The target is a DUF5615 domain-containing protein from Streptosporangiales, possibly one domain of a longer chain. Its binding site combines short helical stretches with neighboring loops, mixing charged side chains with prolines and leucines.

Target sequence: MNFLVDENLSPRVAELLTKAGHDAVHVRDLQATRAPDTTIMELAVADSRTIISADTDFGALLAHARATEPSVILVRELMELRPPDLVNVILANLEVLEQHLQTGAIAAFTTGGIRVRALPLR

The starting binder is an antibody Fv: VH: QVQLKESGPGLVAPSQSLSITCTVSGFSLTLYGVNWVRQPPGKGLEWLGMISLSGNEYYNSALKSRLSISKDNSKSQVFLKMNSLHTDDTARYYCARSFGEAMDYWGQGTTLTVSS VL: DIQMTQSPASLSASVGETVTITCRASGNLYDSLAWYQQKQGKSPQLLVYYTDKLADGVPSRFSGSGSGTQYSLKINSLQPEDFGSYYCQHDNSEAVTFGGGTKLEIK

Modelled complex:
């Protein structure tokens, strides 16, 4: 899958996803550090990437715009994980999530499970 | 309140083994990893290893053959074992909670002296 | 494994001065660089993580910066309570490495 890893996550997350066979870039690789969330969303759409971020504001932005893309993986509740542990949680669930993320979804990873909502949000 | 506390034997003879226990409170070992770090007198910090929230173990490659890290989540305890002690293993031993790629809370440490 | 060289090894400075401590790595750290303060006889305390994020309760006179292989800790307007040792630290997801330390003495 194609990912864009937001500034609030380590570039190691993108590196480890790439080692696992995915196409992942970090916002620093795009010279987009400190870019507004709307700019990050535009970059993700342009490259057909799913955003991975701890910033829950993406959900509100998608809902306000009634957007069908980009898909977003939210990991705010997992921020204290080392990058290998975070990536392992994501990878372990990608087989289940892939179709949802390809058609437009927000997937929130919590300590109790994964919540998936189809885009556009109501 | 997050706390970590090390307890160990204090004095051990060379060639013997060390066991140190880190008892944690204020957080769950199922949600955070724990690191072991030592500091010889008057010297810098040396990472020994860590155990992740899921139980994966990582070790300093120079010491790996002598180290074992384990935990008991239900007792909120992390264990360090080190075999074949040398006088060079004399140090203050800390446990520290992982916070992403850093360590946000540290125990006060326990001193190990390896002396014949 | 990544090797880290911390400089200077020791430093004397007066209250009110600004000091900079440098950590240089043998390879790219990908911004995974933390700074710790250790006062005499105490445990280390986290100052900065992920290059430039201040830990809770750390005074704003501390700041971190850097990228790639070179990182710095800056202490503006040095205070008497800032004396002690400082360590940089990297985690490459396999192993954790500390710098050799910098002893900061206040004149």
């Amino acid at each position: 899958m194609n990912f864009l890893v937001d500034e609030n996550l380590s570039p190691r997350v993108a590196e480890l996803l790439t080692k696992a066979g995915h196409d992942a870039v970090h916002v620093r690789d795009l010279q987009a550090t400190r870019a507004p969330d709307t700019t990050i969303m535009e970059l993700a759409v342009a490259d057909s990437r799913t955003i991975i971020s701890a910033d829950t504001d993406f959900g509100a932005l998608l809902a306000h715009a009634r957007a069908t893309e980009p898909s977003v993986i939210l990991v705010r509740e997992l921020m204290e994980l080392r990058p290998p542990d975070l990536v392992n949680v994501i990878l372990a669930n990608l087989e289940v999530l892939e179709q949802h993320l390809q058609t437009g979804a927000i997937a929130a990873f919590t300590t109790g499970g994964i919540r998936v909502r189809a885009l556009p949000l109501r | 309140q997050v706390q970590l506390k090390e307890s160990g034997p204090g004095l051990v003879a060379p060639s013997q083994s060390l066991s140190i226990t880190c008892t944690v409170s204020g957080f769950s070992l199922t949600l955070y990893g724990v690191n072991w770090v030592r500091q010889p007198p008057g010297k810098g910090l040396e990472w020994l290893g860590m155990i992740s929230l899921s139980g994966n173990e990582y070790y300093n490659s120079a010491l790996k053959s002598r180290l074992s890290i384990s935990k008991d989540n239900s007792k909120s305890q992390v264990f360090l074992k080190m075999n074949s002690l040398h006088t060079d293993d004399t140090a203050r031993y800390y446990c520290a909670r992982s916070f992403g790629e850093a360590m946000d809370y540290w125990g006060q440490g326990t001193t190990l002296t390896v002396s014949s | 494994d990544i090797q880290m060289t911390q400089s200077p090894a020791s430093l004397s400075a007066s209250v009110g001065e600004t000091v900079t401590i440098t950590c240089r790595a043998s390879g790219n750290l990908y911004d995974s660089l933390a700074w710790y303060q250790q006062k005499q006889g105490k445990s280390p305390q986290l100052l900065v993580y992920y290059t430039d994020k201040l830990a809770d309760g750390v005074p704003s006179r501390f700041s971190g910066s850097g990228s790639g292989t070179q990182y710095s800790l800056k202490i503006n307007s040095l205070q008497p309570e800032d004396f002690g040792s400082y360590y940089c630290q990297h985690d490459n997801s396999e192993a954790v490495t500390f710098g050799g330390g910098t002893k900061l003495e206040i004149k």

H: and L: mark heavy- and light-chain residues, numbered sequentially along each chain, and target residues have no prefix. All structures and outcomes here are computed predictions, not experimental measurements. Each step mutates the baseline, the best design so far.

## Step 1: H:Tyr32Arg

H:Tyr32, in CDR-H1, rests against the target's Glu80. Following H:Tyr32Arg, the complex shows greatly improved predicted binding, and this becomes the baseline. Arginine keeps the contact, and its positive charge probably suits the acidic glutamate better than a neutral ring does.

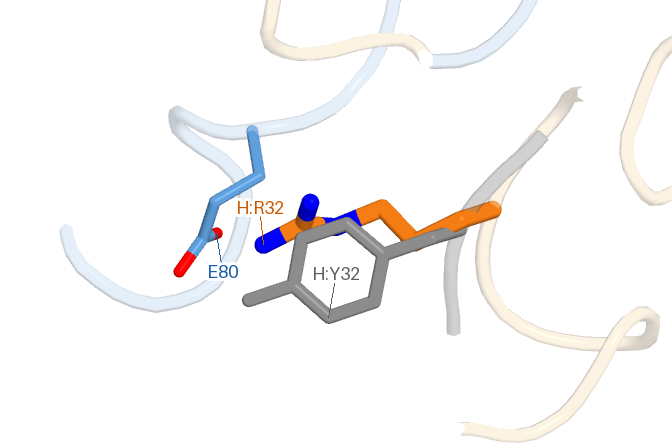
H:Tyr32Arg beside Glu80, with the old side chain gray, the new one orange and target residues blue. These views use one predicted model apiece and draw its polar contacts as dashes; the text follows the consensus of the predictions, so the two can differ.

## Step 2: H:Tyr58Asp, H:Gly100Ala, L:Asp52Asn

H:Tyr58 grazes Arg82 and Pro84, H:Gly100 hydrogen-bonds to Glu80 backbone to backbone, and L:Asp52 has no steady contact. These mutations leave the predicted hold on the target about as it was, so none is kept. H:Asp58 forms a salt bridge with Arg82, H:Ala100 preserves the backbone bond, and L:Asn52 stays uninvolved. An added salt bridge need not bring a net gain.

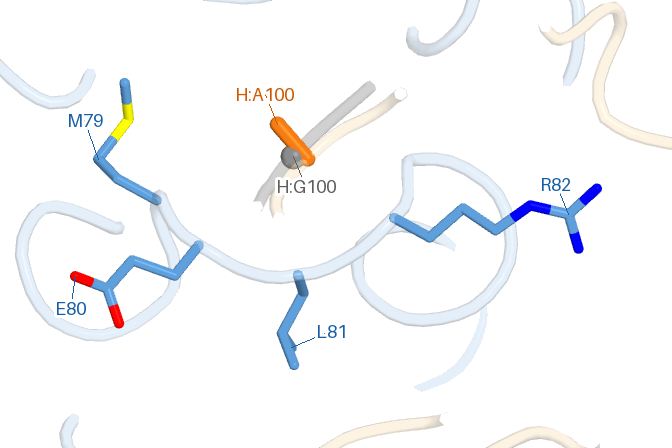
H:Gly100Ala with target residues Met79 to Arg82.

## Step 3: H:Arg32Tyr, L:Leu29Val, L:Asp31Glu

H:Arg32 contacts Glu80, L:Asp31 forms a salt bridge with Arg28, and L:Leu29 has no stable partner. The predicted effect is strongly unfavorable, and the baseline stands. The variant cannot be placed reliably on the target. Undoing step 1 plausibly contributes, though the light-chain mutations may too.

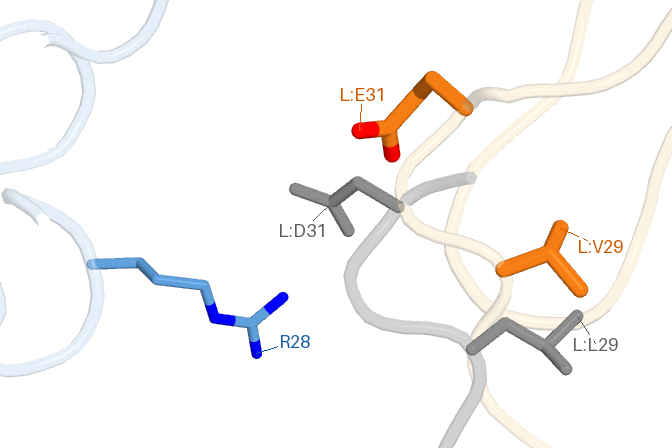
L:Asp31Glu and L:Leu29Val, shown with Arg28.

## Step 4: L:Tyr30Leu

L:Tyr30, in CDR-L1, lies against Pro11. The L:Tyr30Leu variant is predicted to bind more strongly, and it becomes the baseline. Leucine touches both Pro11 and Arg12, suggesting that a compact, branched hydrophobic side chain fits this helix better than a flat ring.

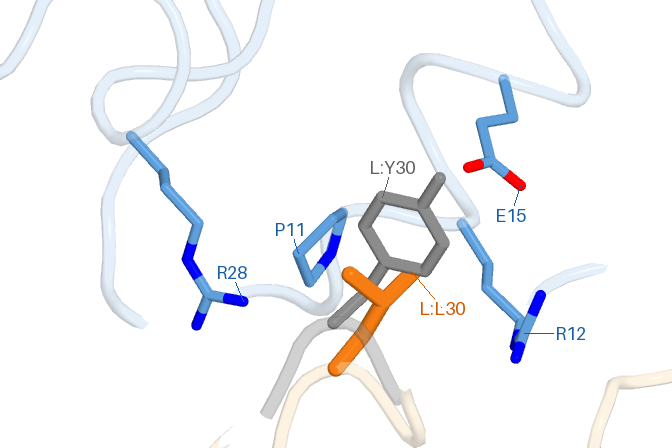
L:Tyr30Leu with Pro11, Arg12, Glu15 and Arg28.

## Step 5: H:Phe99Lys, H:Gly100Ala

In CDR-H3, H:Phe99 leans on Glu80 while H:Gly100 bonds to its backbone. Following these mutations, the complex shows improved predicted binding, and both are kept. H:Lys99 retains the packing and adds a salt bridge to Glu80, while H:Ala100 keeps the backbone bond. Charge pairing is a plausible reason, but alanine may also help by stiffening the loop.

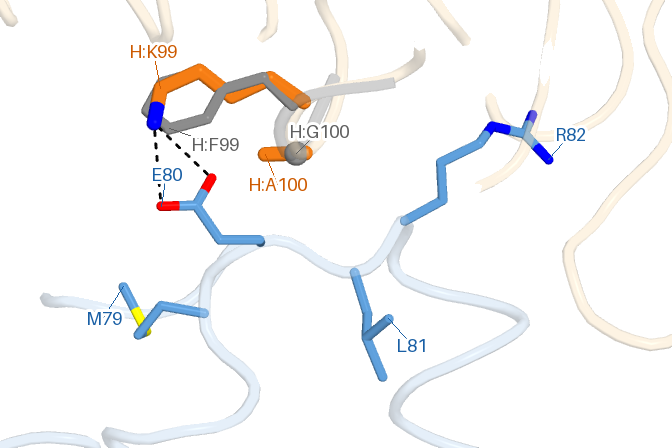
H:Phe99Lys and H:Gly100Ala with target residues Met79 to Arg82.

## Step 6: H:Tyr58Ala, L:Tyr50Asn, L:His90Gln

L:Tyr50 sits against Ser10, while H:Tyr58 brushes Arg82 and Pro84, and L:His90 brushes Arg12. These mutations leave the modelled hold much looser, and they are discarded. None of the new residues makes steady contact. L:Leu30 gains Glu15 and L:Asp91 gains Arg12, but H:Glu101 loses Pro83, and L:Ser93 loses Arg82 and Pro84. Removing these rings may shift the whole binder, though no single mutation can be blamed.

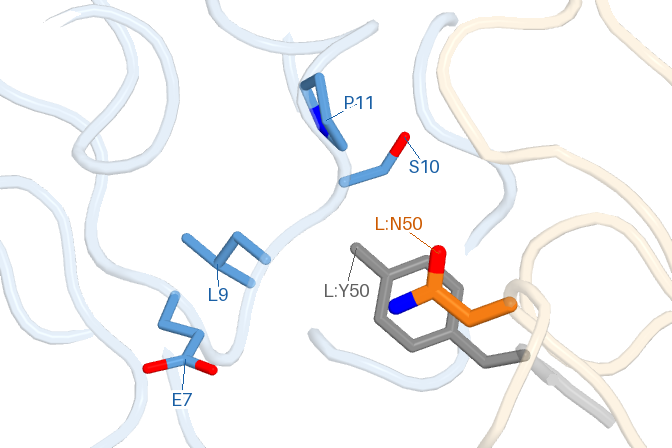
L:Tyr50Asn with Glu7, Leu9, Ser10 and Pro11.

## Step 7: H:Glu101Pro

H:Glu101, in CDR-H3, touches Pro83. The computed effect of H:Glu101Pro is strongly unfavorable, so the baseline stays. No dependable binding arrangement emerges. Proline restricts the backbone and lacks an amide hydrogen, so it may distort the loop right beside the residues that grip Glu80.

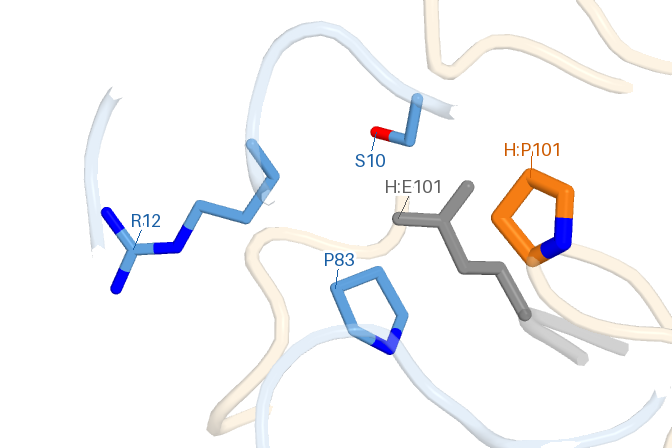
H:Glu101Pro with Ser10, Arg12 and Pro83.

## Step 8: L:Asp31Asn

L:Asp31 pairs with the charge of Arg28. The L:Asp31Asn variant is predicted to bind about as strongly, and it is not adopted. Asparagine, similar in size but neutral, only skims Arg28. The lost salt bridge apparently matters little, perhaps because water competes for both charges.

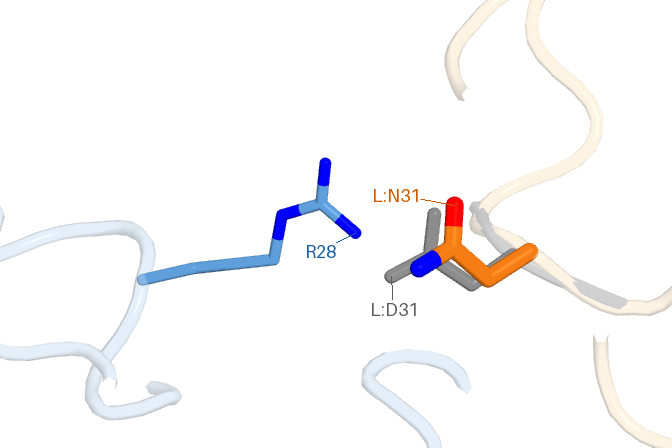
L:Asp31Asn beside Arg28.

## Step 9: H:Asn56Asp, L:Lys53Arg, L:Ser93Val

H:Asn56 lightly touches Asn88, and L:Lys53 has no lasting contact. L:Ser93, in CDR-L3, meets Pro84 and makes a backbone hydrogen bond to Arg82. Following these mutations, the complex shows improved predicted binding, and all three are carried forward.

H:Asp56 has no steady partner, L:Arg53 hydrogen-bonds to the backbone of Asn8, and L:Val93 keeps serine's contacts. Arginine's reach and valine's nonpolar surface against proline could each contribute.

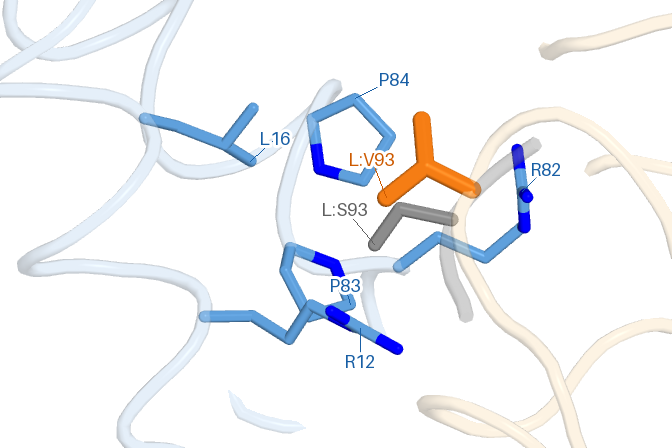
L:Ser93Val with Arg12, Leu16, Arg82, Pro83 and Pro84.

## Step 10: H:Leu53Ile

H:Leu53, in CDR-H2, nestles against Leu81 and Asp85. H:Leu53Ile leaves the predicted hold about as it was, and leucine stays. Isoleucine touches the same residues, as suits a near-identical side chain.

Changes elsewhere may cancel out. L:Arg53 gains a bond to the Glu7 backbone, and L:Val93 reaches Arg12 and Leu16. Meanwhile H:Arg32 loses a salt bridge it had acquired with Glu80, H:Ser98 leaves Arg82, and L:Leu30 leaves Pro11.

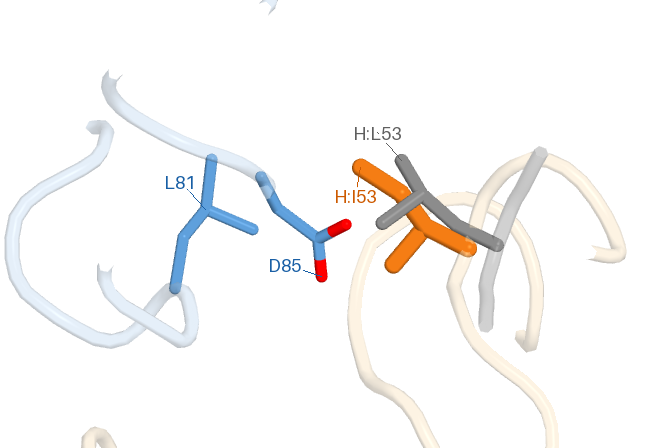
H:Leu53Ile with Leu81 and Asp85.

## Step 11: H:Glu101Asn

H:Glu101 still rests on Pro83. The predicted effect of H:Glu101Asn is favorable, giving a new baseline. Asparagine itself makes no steady contact. Instead, L:Asp91 gains a backbone hydrogen bond to Arg12, and L:Val93 settles against Arg12 and Leu16, while H:Leu53 loses Leu81 and L:Tyr50 loses Leu9 and Pro11. A shorter, neutral residue may let CDR-L3 seat better without constraining the backbone as proline would.

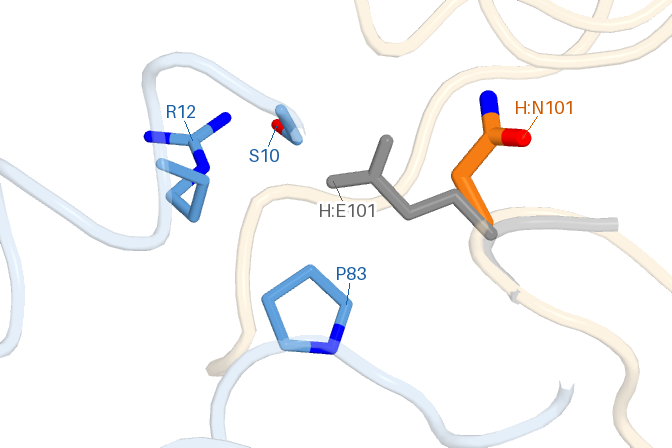
H:Glu101Asn with Ser10, Arg12 and Pro83.

## Step 12: H:Ser98Tyr

H:Ser98, in CDR-H3, lies against Arg82. The H:Ser98Tyr variant is predicted to bind far less strongly, and it is dropped. Its position on the target becomes uncertain. A bulky ring probably cannot fit where serine sits, beside an arginine that several binder loops contact.

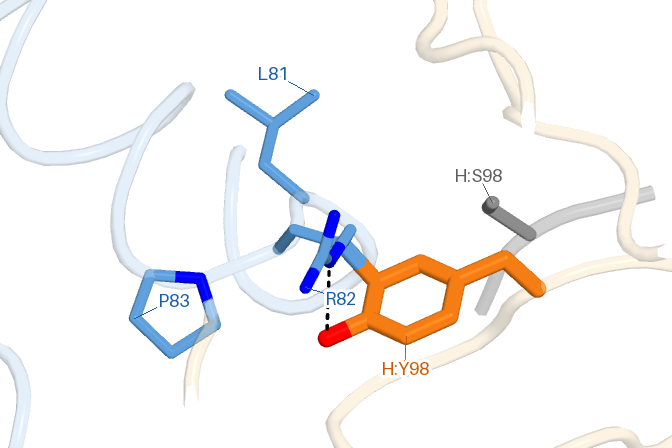
H:Ser98Tyr with Leu81, Arg82 and Pro83.

## Step 13: H:Asp56Asn

H:Asp56, in CDR-H2, has no regular contact with the target. Following H:Asp56Asn, the complex shows essentially unchanged predicted binding, so aspartate remains. The restored asparagine has no steady partner either, which suggests that step 9's gain came from one or both light-chain mutations.

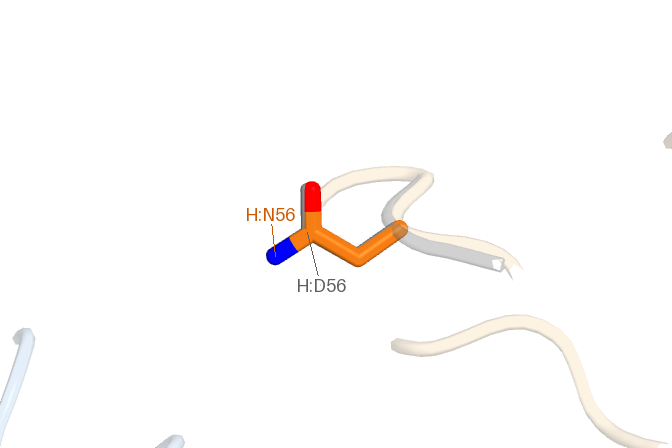
H:Asp56Asn, with no target residue close enough to draw.

## Step 14: H:Lys99Phe, H:Ala100Gly, L:Val93Leu

H:Lys99 forms a salt bridge with Glu80, and H:Ala100 bonds to its backbone. L:Val93 touches Arg12, Leu16 and Pro84, with a backbone bond to Arg82. These mutations leave the modelled hold looser, and the baseline stands.

H:Phe99 still touches Glu80, but without the salt bridge. H:Gly100 keeps the backbone bond, and L:Leu93 adds Pro83 to valine's contacts. Elsewhere, L:Asp91 loses its bond to Arg12, and H:Asp104 no longer sits near the like-charged Glu80. Reversing step 5 may explain the decline, though the larger leucine could share responsibility.

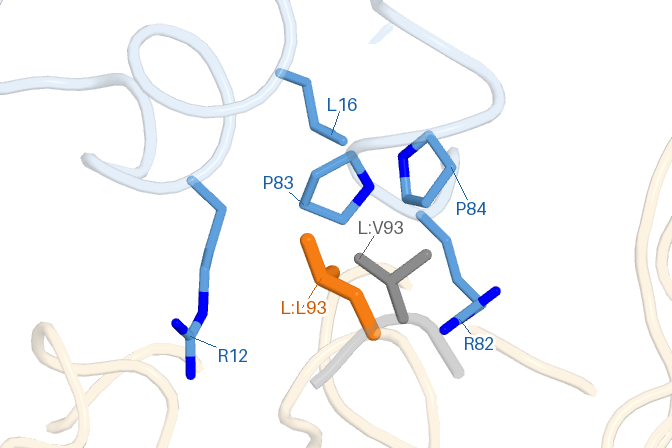
L:Val93Leu with Arg12, Leu16, Arg82, Pro83 and Pro84.

## Step 15: H:Met50Leu, H:Leu53Glu

H:Met50 lies against Arg82, and H:Leu53 against Asp85. The predicted effect is about neutral, and neither mutation is kept. H:Leu50 preserves the Arg82 contact, and H:Glu53 touches Leu81 and Asp85. Both H:Glu53 and H:Asp56 now bring negative charge near Asp85, while H:Asp104 is no longer close to Glu80, so gains and penalties may balance.

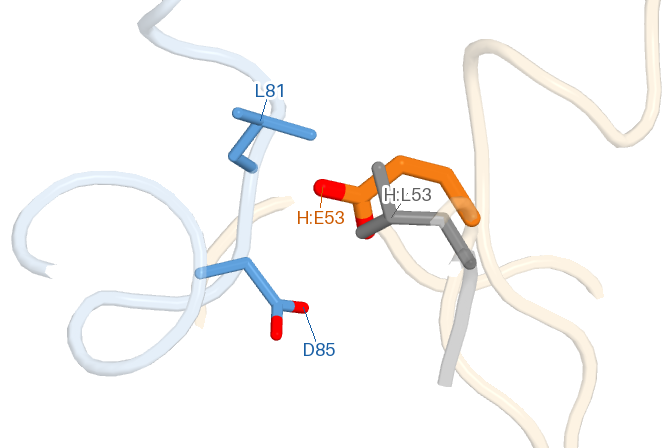
H:Leu53Glu with Leu81 and Asp85.

## What the target wants

The best design comes from step 11. It carries H:Tyr32Arg, H:Asn56Asp, H:Phe99Lys, H:Gly100Ala, H:Glu101Asn, L:Tyr30Leu, L:Lys53Arg and L:Ser93Val. It is predicted to bind far better than the starting antibody, with a confidently modelled interface.

Final sequence: VH: QVQLKESGPGLVAPSQSLSITCTVSGFSLTLRGVNWVRQPPGKGLEWLGMISLSGDEYYNSALKSRLSISKDNSKSQVFLKMNSLHTDDTARYYCARSKANAMDYWGQGTTLTVSS VL: DIQMTQSPASLSASVGETVTITCRASGNLLDSLAWYQQKQGKSPQLLVYYTDRLADGVPSRFSGSGSGTQYSLKINSLQPEDFGSYYCQHDNVEAVTFGGGTKLEIK

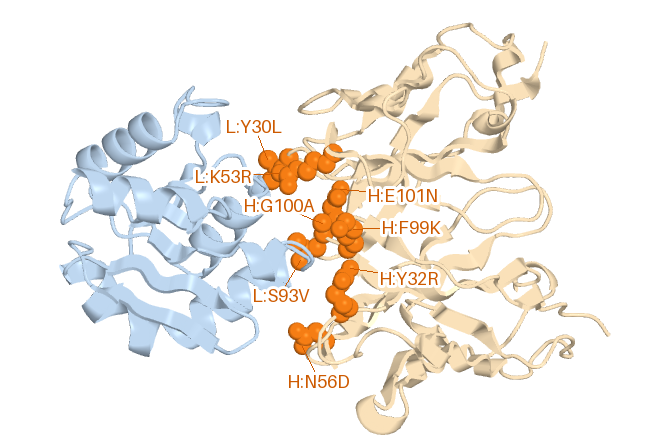
The final complex, with the target pale blue, the binder pale orange and side chains that differ from the start as orange spheres.

The predictions favor positive charge around Glu80, supplied by H:Arg32 and H:Lys99, alongside the backbone bond from H:Ala100. They favor a small residue at H:Ser98 beside Arg82, which also meets H:Met50 and pairs with the acidic L:Asp91. Compact hydrophobic side chains suit the helical surfaces, with L:Leu30 on Pro11 and Arg12, and L:Val93 on Arg12, Leu16 and Pro84. A short, neutral asparagine is preferred at H:101. L:Arg53 near Asn8 and L:Tyr50 on Ser10 look worth keeping, though neither was tested alone.

Predicted binding tolerates the substitutions tried at H:53 and H:56, and the loss of the salt bridge to Arg28. The predictions argue against bulk at H:98, proline at H:101, and mutation sets that return aromatic rings to H:32 or H:99 in place of the positive charges facing Glu80.